The target is a GCN5-related N-acetyltransferase from Pseudovibrio.

Target sequence: MNIIAAMPQHLSEMNEVILSAKRHWGYSEEMMSAWLPDLLVDENILASRHFWVLEEKGSVAGVFSIYVEDDLSCELEDFWVSPELMGQGAGRLMFAFIQNWLREQKLPELTIVSDPNAKGFYEHMGAEEVGSKPSLPVGRTLPVMRFTLEDL

Starting minibinder: SALANKFREPRRRDKLIRRLKHLLGLVEEGEEEDALIAAEYIAEQEPEMREFVDEFIAAGGSGLDELRRLIRELEEIAEADARAAAQ

This is the structural model for those sequences.
């Protein structure tokens, strides 16, 4: 497994990973359709954030991105692992990369708007729930998580 | 329009444009149920869109002219901002 900066030639595989990972939680096709414009990555979105891919055996198996808002704040916008690699440490590897990157950029905090199914993972990585925001279907909420670097 | 002017912040505006274009495509393809769900998602993500979305849903997801006009207005704001940034 190797992490590299995402490039335009990765877009098709990145979107395949994103959609398959989201579907893994059992969401209906109607819900997936409603979320598409927020999930899919095109060249403009790729250029607007810091994007990486996790490669496994020459294929994209993970996708993550950070949007930097100012010199002290950023958000984890994408964090996706192919279902075939889930439970094999890929998420931990990607999050360790993020922590090192935050340290290099001197960014002390990371905000994460999590799928409810992923909350436990981020808590295990050391993030804390600090709020929530509404989602579909009506009554569903997304936990808002905060990860703080210990040595910044 | 007054509604379009509420979305002058580029990141929010560009997300809204992508969501509205997706909705337009669903309506044009006759995907009525998906269109109503996608419209509701827009209002959940952008509360200032609630009235527009409620009217769209009340019309059975068939307000194409209003949808196209809003998209055009938002794109015009984006183009004007891009020209200003290029100075």
């Amino acid at each position: 497994m190797n992490i590299i900066a995402a490039m335009p030639q990765h877009l098709s595989e990145m979107n395949e990973v994103i959609l398959s990972a989201k579907r893994h939680w059992g969401y209906s096709e109607e819900m997936m359709s409603a979320w598409l414009p927020d999930l899919l990555v095109d060249e403009n979105i790729l250029a607007s954030r810091h994007f990486w891919v996790l490669e496994e055996k020459g294929s994209v198996a993970g996708v993550f991105s950070i949007y930097v808002e100012d010199d002290l704040s950023c958000e984890l916008e994408d964090f996706w692992v192919s279902p075939e690699l889930m439970g094999q440490g890929a998420g931990r590897l990607m999050f360790a990369f993020i922590q090192n990157w935050l340290r290099e950029q001197k960014l002390p905090e990371l905000t994460i708007v999590s799928d409810p199914n992923a909350k436990g993972f981020y808590e295990h990585m050391g993030a804390e729930e600090v709020g929530s925001k509404p989602s579909l279907p009506v009554g569903r909420t997304l936990p808002v998580m905060r990860f703080t670097l210990e040595d910044l | 329009s007054a509604l379009a002017n509420k979305f002058r912040e580029p990141r929010r505006r560009d997300k809204l444009i992508r969501r509205l274009k997706h909705l337009l495509g669903l309506v044009e393809e006759g995907e009525e149920e998906d269109a109503l769900i996608a419209a509701e998602y827009i209002a959940e993500q952008e509360p200032e869109m609630r009235e527009f979305v409620d009217e769209f849903i009340a019309a059975g997801g068939s307000g194409l002219d209003e949808l196209r006009r809003l998209i055009r207005e938002l794109e015009e704001i984006a183009e004007a901002d891009a020209r200003a940034a290029a100075q």

Every structure and change in binding here is computed rather than measured.

The first step combines R19N, L26A and E44I. The binder's Arg19 forms a salt bridge with the target's Asp38, Leu26 grazes the target's Ser33, and Glu44 hydrogen-bonds to the backbone of the target's Leu136. Engineered into the starting design, the trio loosens predicted binding and is dropped. Asn19 keeps a hydrogen bond to Asp38, Ala26 loses touch, and Ile44 lies along the target's Pro134, Ser135 and Leu136. The missing salt bridge is a suspect, but the blame can't be assigned.

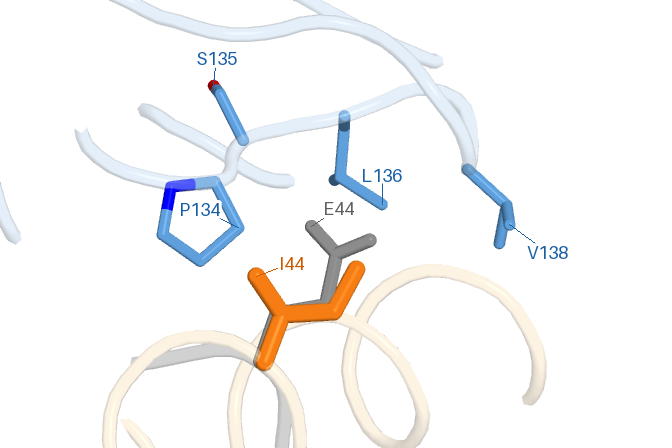
E44I beside the target's Pro134, Ser135, Leu136 and Val138, with the old side chain gray, the new one orange and target residues blue. In every panel, a dashed line is a polar contact in that particular model; the text follows the consensus of the predictions, so the two can differ.

Next, R19Q alone replaces the arginine that pairs with the target's Asp38 and leans on its Pro37. It is a large predicted loss for binding. The binder can no longer be placed reliably, which suggests that a neutral amide is a poor substitute for a positive charge opposite Asp38.

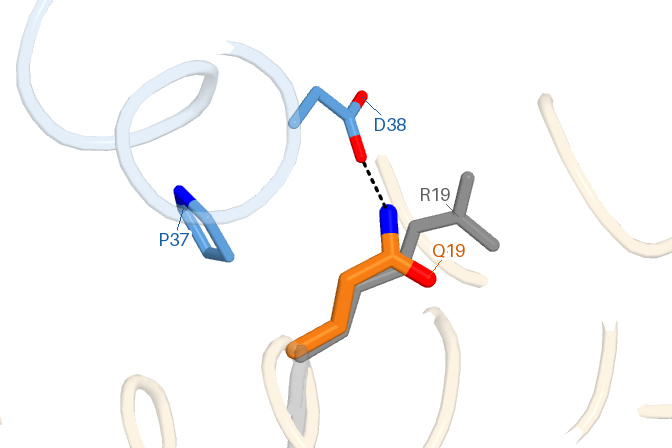
R19Q near the target's Pro37 and Asp38.

R18I changes the neighboring arginine, which rests against the target's Ile45. The way I read the prediction, this is a heavy loss for binding. No dependable arrangement of the complex emerges. Isoleucine looks like a natural partner for Ile45, but it may be too short.

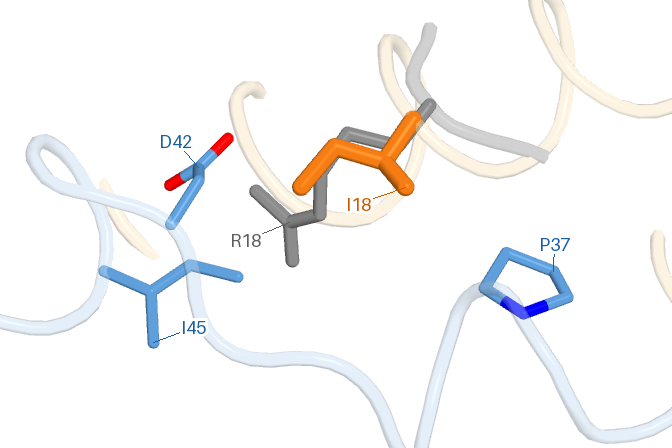
R18I near the target's Pro37, Asp42 and Ile45.

R18M offers the target's Ile45 a longer, flexible side chain in place of the same arginine. Predicted call: it sharply reduces binding. The binder's placement is again uncertain, so a long greasy side chain is apparently not enough.

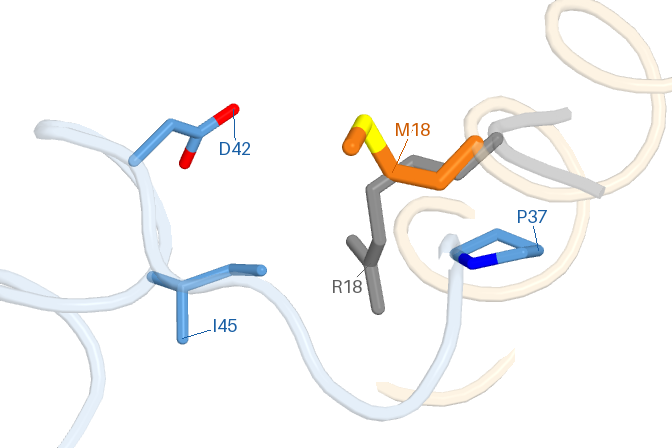
R18M near the target's Pro37, Asp42 and Ile45.

On the binder's third helix, D34Y replaces an aspartate sitting close to the like-charged Glu30 of the target. The mutation greatly tightens predicted binding, and this becomes the best design so far. Tyr34 spreads over the target's Glu29, Glu30 and Ser33, and the binder's His22 gains a hydrogen bond to Ser33. The swap probably both removes repulsion and covers more surface.

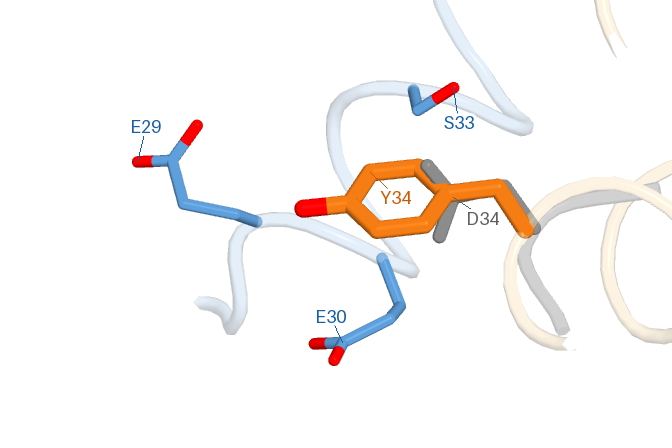
D34Y beside the target's Glu29, Glu30 and Ser33.

R11H, H22Y and Y41I arrive together. On the target, Tyr67 and Glu77 meet the binder's Arg11; Ser33, Leu36 and Pro37 meet His22; and Ala34, Trp35, Asp38 and Leu136 meet Tyr41. The set is a major computed loss for binding. With no trustworthy model of the complex and three well-connected residues changed, the cause stays open.

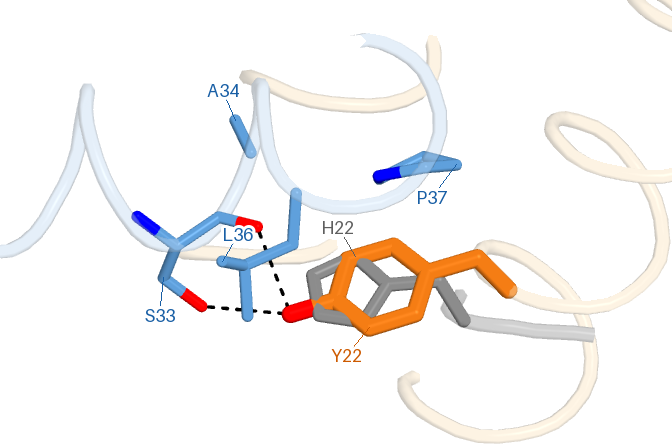
H22Y near the target's Ser33, Ala34, Leu36 and Pro37.

Y34F removes the hydroxyl from the ring covering the target's Glu29, Glu30 and Ser33. As I see it, this is a non-event for predicted binding, and Tyr34 stays. Phenylalanine touches the same residues, so the ring seems to be what matters.

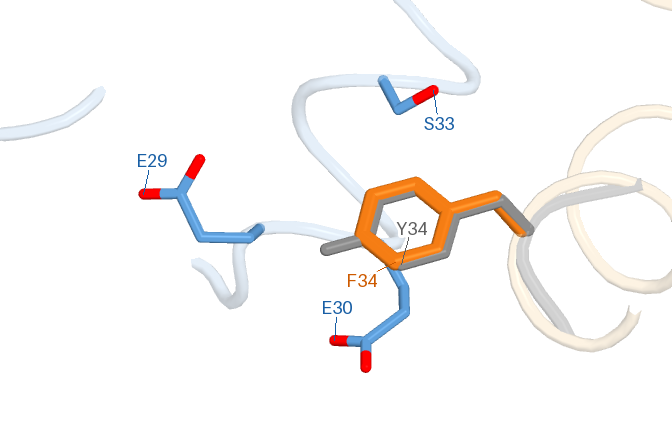
Y34F beside the target's Glu29, Glu30 and Ser33.

R18Q revisits the binder's Arg18, which in the best design so far touches the target's Ile45 and also hydrogen-bonds to the backbone of its Pro37. The prediction is that binding drops steeply. Gln18 only brushes Pro37. With isoleucine, methionine and glutamine all falling short, the site likely needs arginine's combination of reach and a charged, hydrogen-bonding tip.

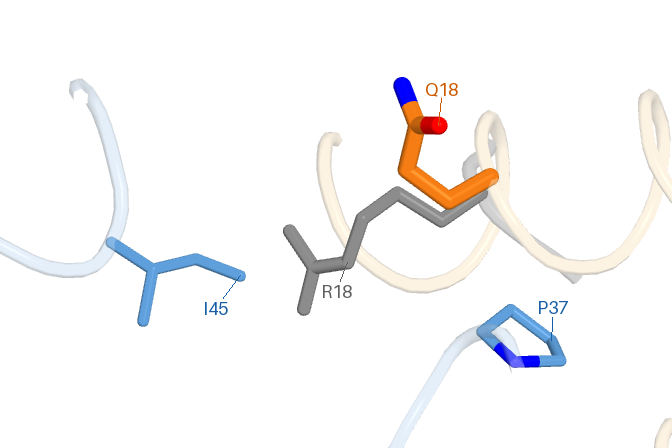
R18Q near the target's Pro37 and Ile45.

Y34Q puts an amide in place of the ring lying over the target's Glu29, Glu30 and Ser33. Built into the best design so far, it loosens predicted binding considerably. Gln34 hydrogen-bonds to Ser33 and touches Glu30, but lets go of Glu29. Being uncharged is evidently not enough here, and a broad aromatic face probably is the key.

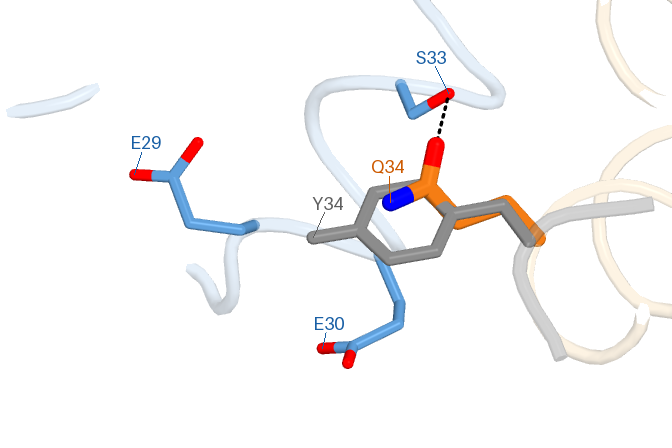
Y34Q beside the target's Glu29, Glu30 and Ser33.

The next step combines K15R, E33R and I37F. The binder's Lys15 just reaches the target's Glu77, while its Glu33 sits near, and its Ile37 against, the target's Glu30. Together they are a predicted gain for binding, and all three are carried forward. Arg33 turns a like-charge pairing into a salt bridge with Glu30, Phe37 extends to the target's Met31, and Arg15 skims the target's Asp38. The first two look helpful, though this step can't divide the credit.

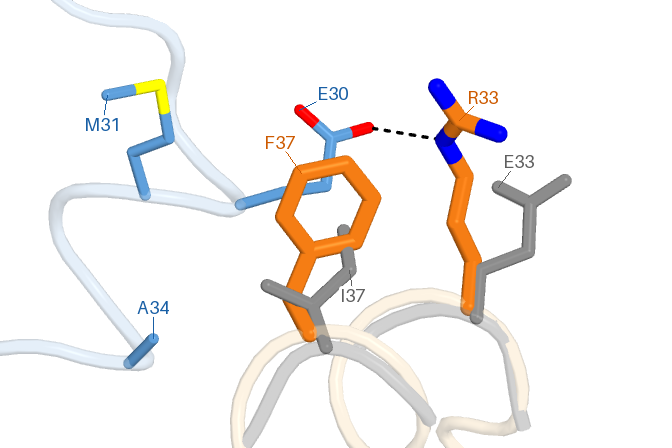
I37F and E33R beside the target's Glu30, Met31 and Ala34.

R33F then replaces the arginine newly paired with the target's Glu30. To my eye, the prediction shows a big loss for binding. Phe33 still touches Glu30 but can't form the salt bridge, which suggests that charge is what counts at this position.

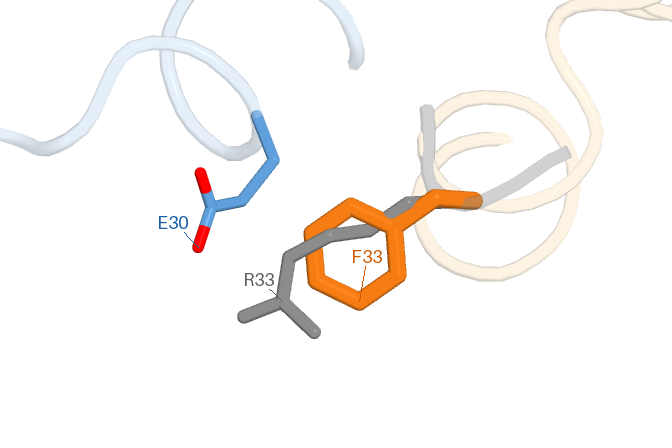
R33F beside the target's Glu30.

R11I alters a binder arginine that touches the target's Tyr67 and pairs with its Glu77, while lying near its like-charged Arg49. Predicted call: reduced binding. Ile11 keeps the Tyr67 contact, and the binder's Arg15 takes up Glu77. The original salt bridge appears to be worth more than relief from Arg49.

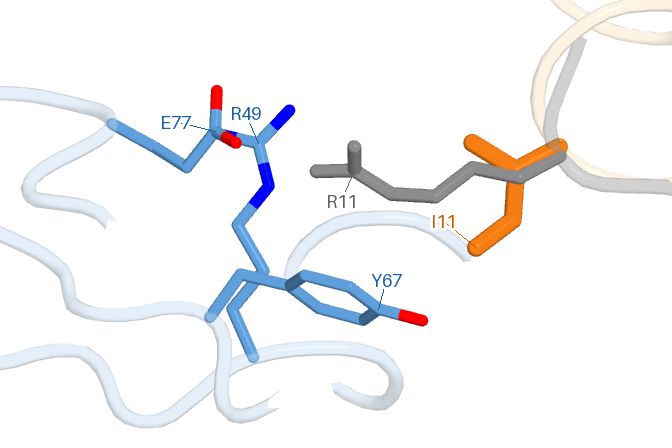
R11I near the target's Arg49, Tyr67 and Glu77.

E44D shortens the binder's Glu44, which now lies along the target's Pro134, Ser135 and Leu136 and hydrogen-bonds to that loop's backbone. The mutation roughly preserves predicted binding and is not kept. Asp44 gives up the hydrogen bonds and the Pro134 contact, so these may contribute little on balance.

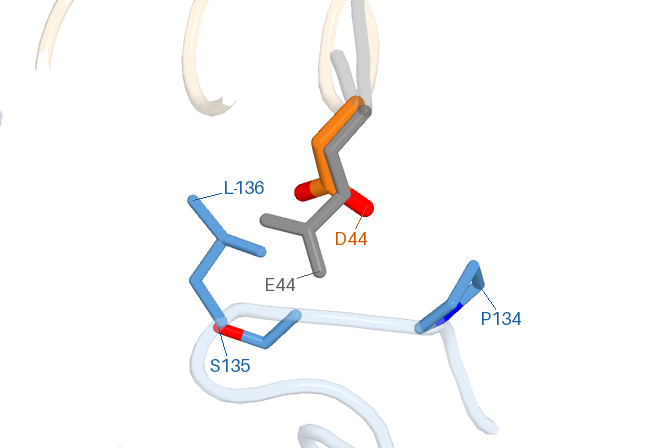
E44D beside the target's Pro134, Ser135 and Leu136.

E44I, this time alone, replaces the same glutamate along the target's Pro134 to Leu136. It is a computed gain for binding and joins the best design so far. Ile44 nestles against that stretch, the binder's Gln45 hydrogen-bonds to the target's Lys133, and Arg15 pairs with the target's Glu77. A hydrophobic side chain plausibly suits proline and leucine better than an acid does. In the first step, its companion mutations or the different background may have hidden the benefit.

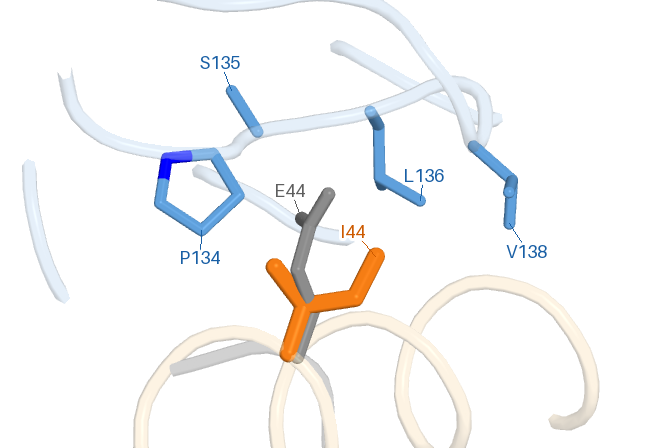
E44I beside the target's Pro134, Ser135, Leu136 and Val138.

L26Y enlarges a binder residue that hardly reaches the target's Ser33. My reading is a loss for predicted binding. Tyr26 hydrogen-bonds to Ser33, but the binder's His22 loses a hydrogen bond to that serine and Tyr34 slips off both it and the target's Glu29. The new ring seems to crowd out more useful neighbors.

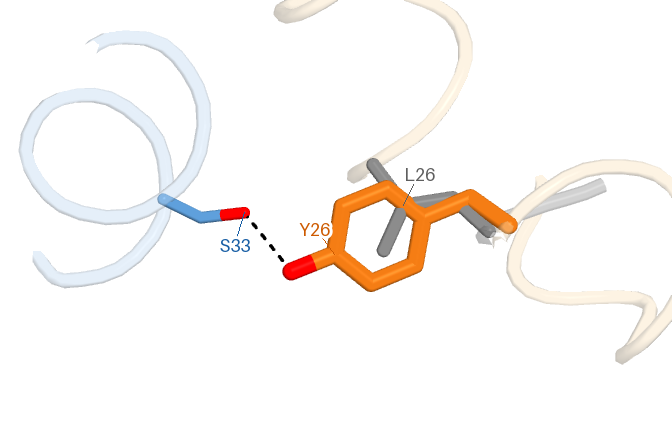
L26Y beside the target's Ser33.

Y41R replaces the tyrosine that sits among the target's Ala34, Trp35 and Leu136 and hydrogen-bonds to its Asp38. The predicted verdict is weaker binding. Arg41 keeps those neighbors and forms a salt bridge with Asp38, while the binder's Gln45 loses its bond to the target's Lys133. This largely hydrophobic spot probably prefers a ring to a charge.

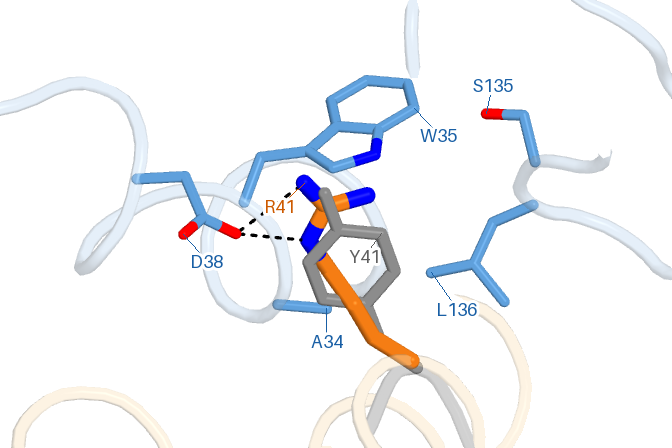
Y41R among the target's Ala34, Trp35, Asp38, Ser135 and Leu136.

R15A trims a binder arginine that pairs with the target's Glu77 and lies near its Arg49. In the best design so far, the mutation leaves predicted binding about the same, and Arg15 stays. Ala15 makes no lasting contact, and the binder's Gln45 loses its hydrogen bonds to the target. Arg15's attraction and repulsion may cancel, or Arg11 may already satisfy Glu77.

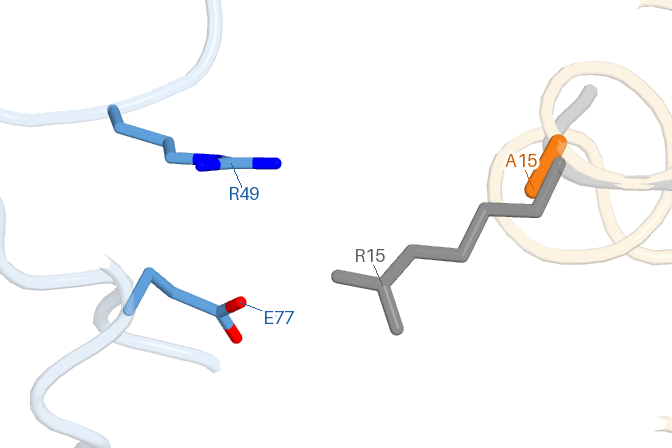
R15A near the target's Arg49 and Glu77.

The best design overall carries K15R, E33R, D34Y, I37F and E44I. Its interface is modelled with confidence, and it is predicted to bind far better than the start.

Final minibinder: SALANKFREPRRRDRLIRRLKHLLGLVEEGEERYALFAAEYIAIQEPEMREFVDEFIAAGGSGLDELRRLIRELEEIAEADARAAAQ

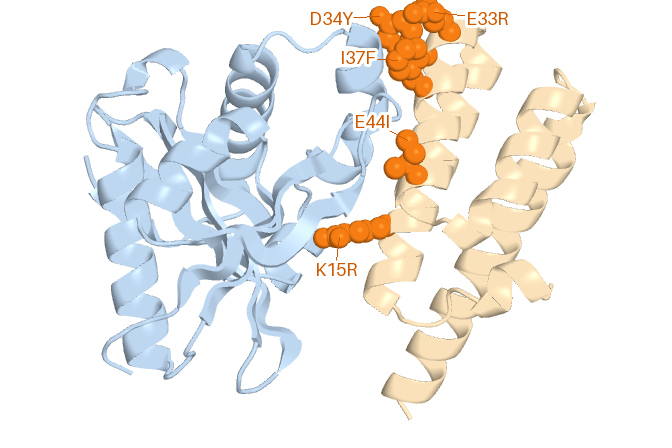
The final complex, with the target pale blue, the binder pale orange and side chains that differ from the start as orange spheres.

The predictions favor a binder that answers this target's acids with arginines: position 11 for Glu77, 19 for Asp38 and 33 for Glu30, plus 18 reaching toward Pro37 and Ile45. They also favor an aromatic ring at binder position 34 over the target's Glu29, Glu30 and Ser33, tyrosine at 41 beside its Trp35 and Leu136, and hydrophobic isoleucine at 44 along its Pro134 to Leu136. The binder's His22 and Phe37 fill out the interface, though neither was tested alone, and position 15 looks tolerant. They argue against acids facing the target's Glu30, neutral replacements for those four arginines, a charge at position 41, and bulk at position 26 that crowds the contacts around the target's Ser33.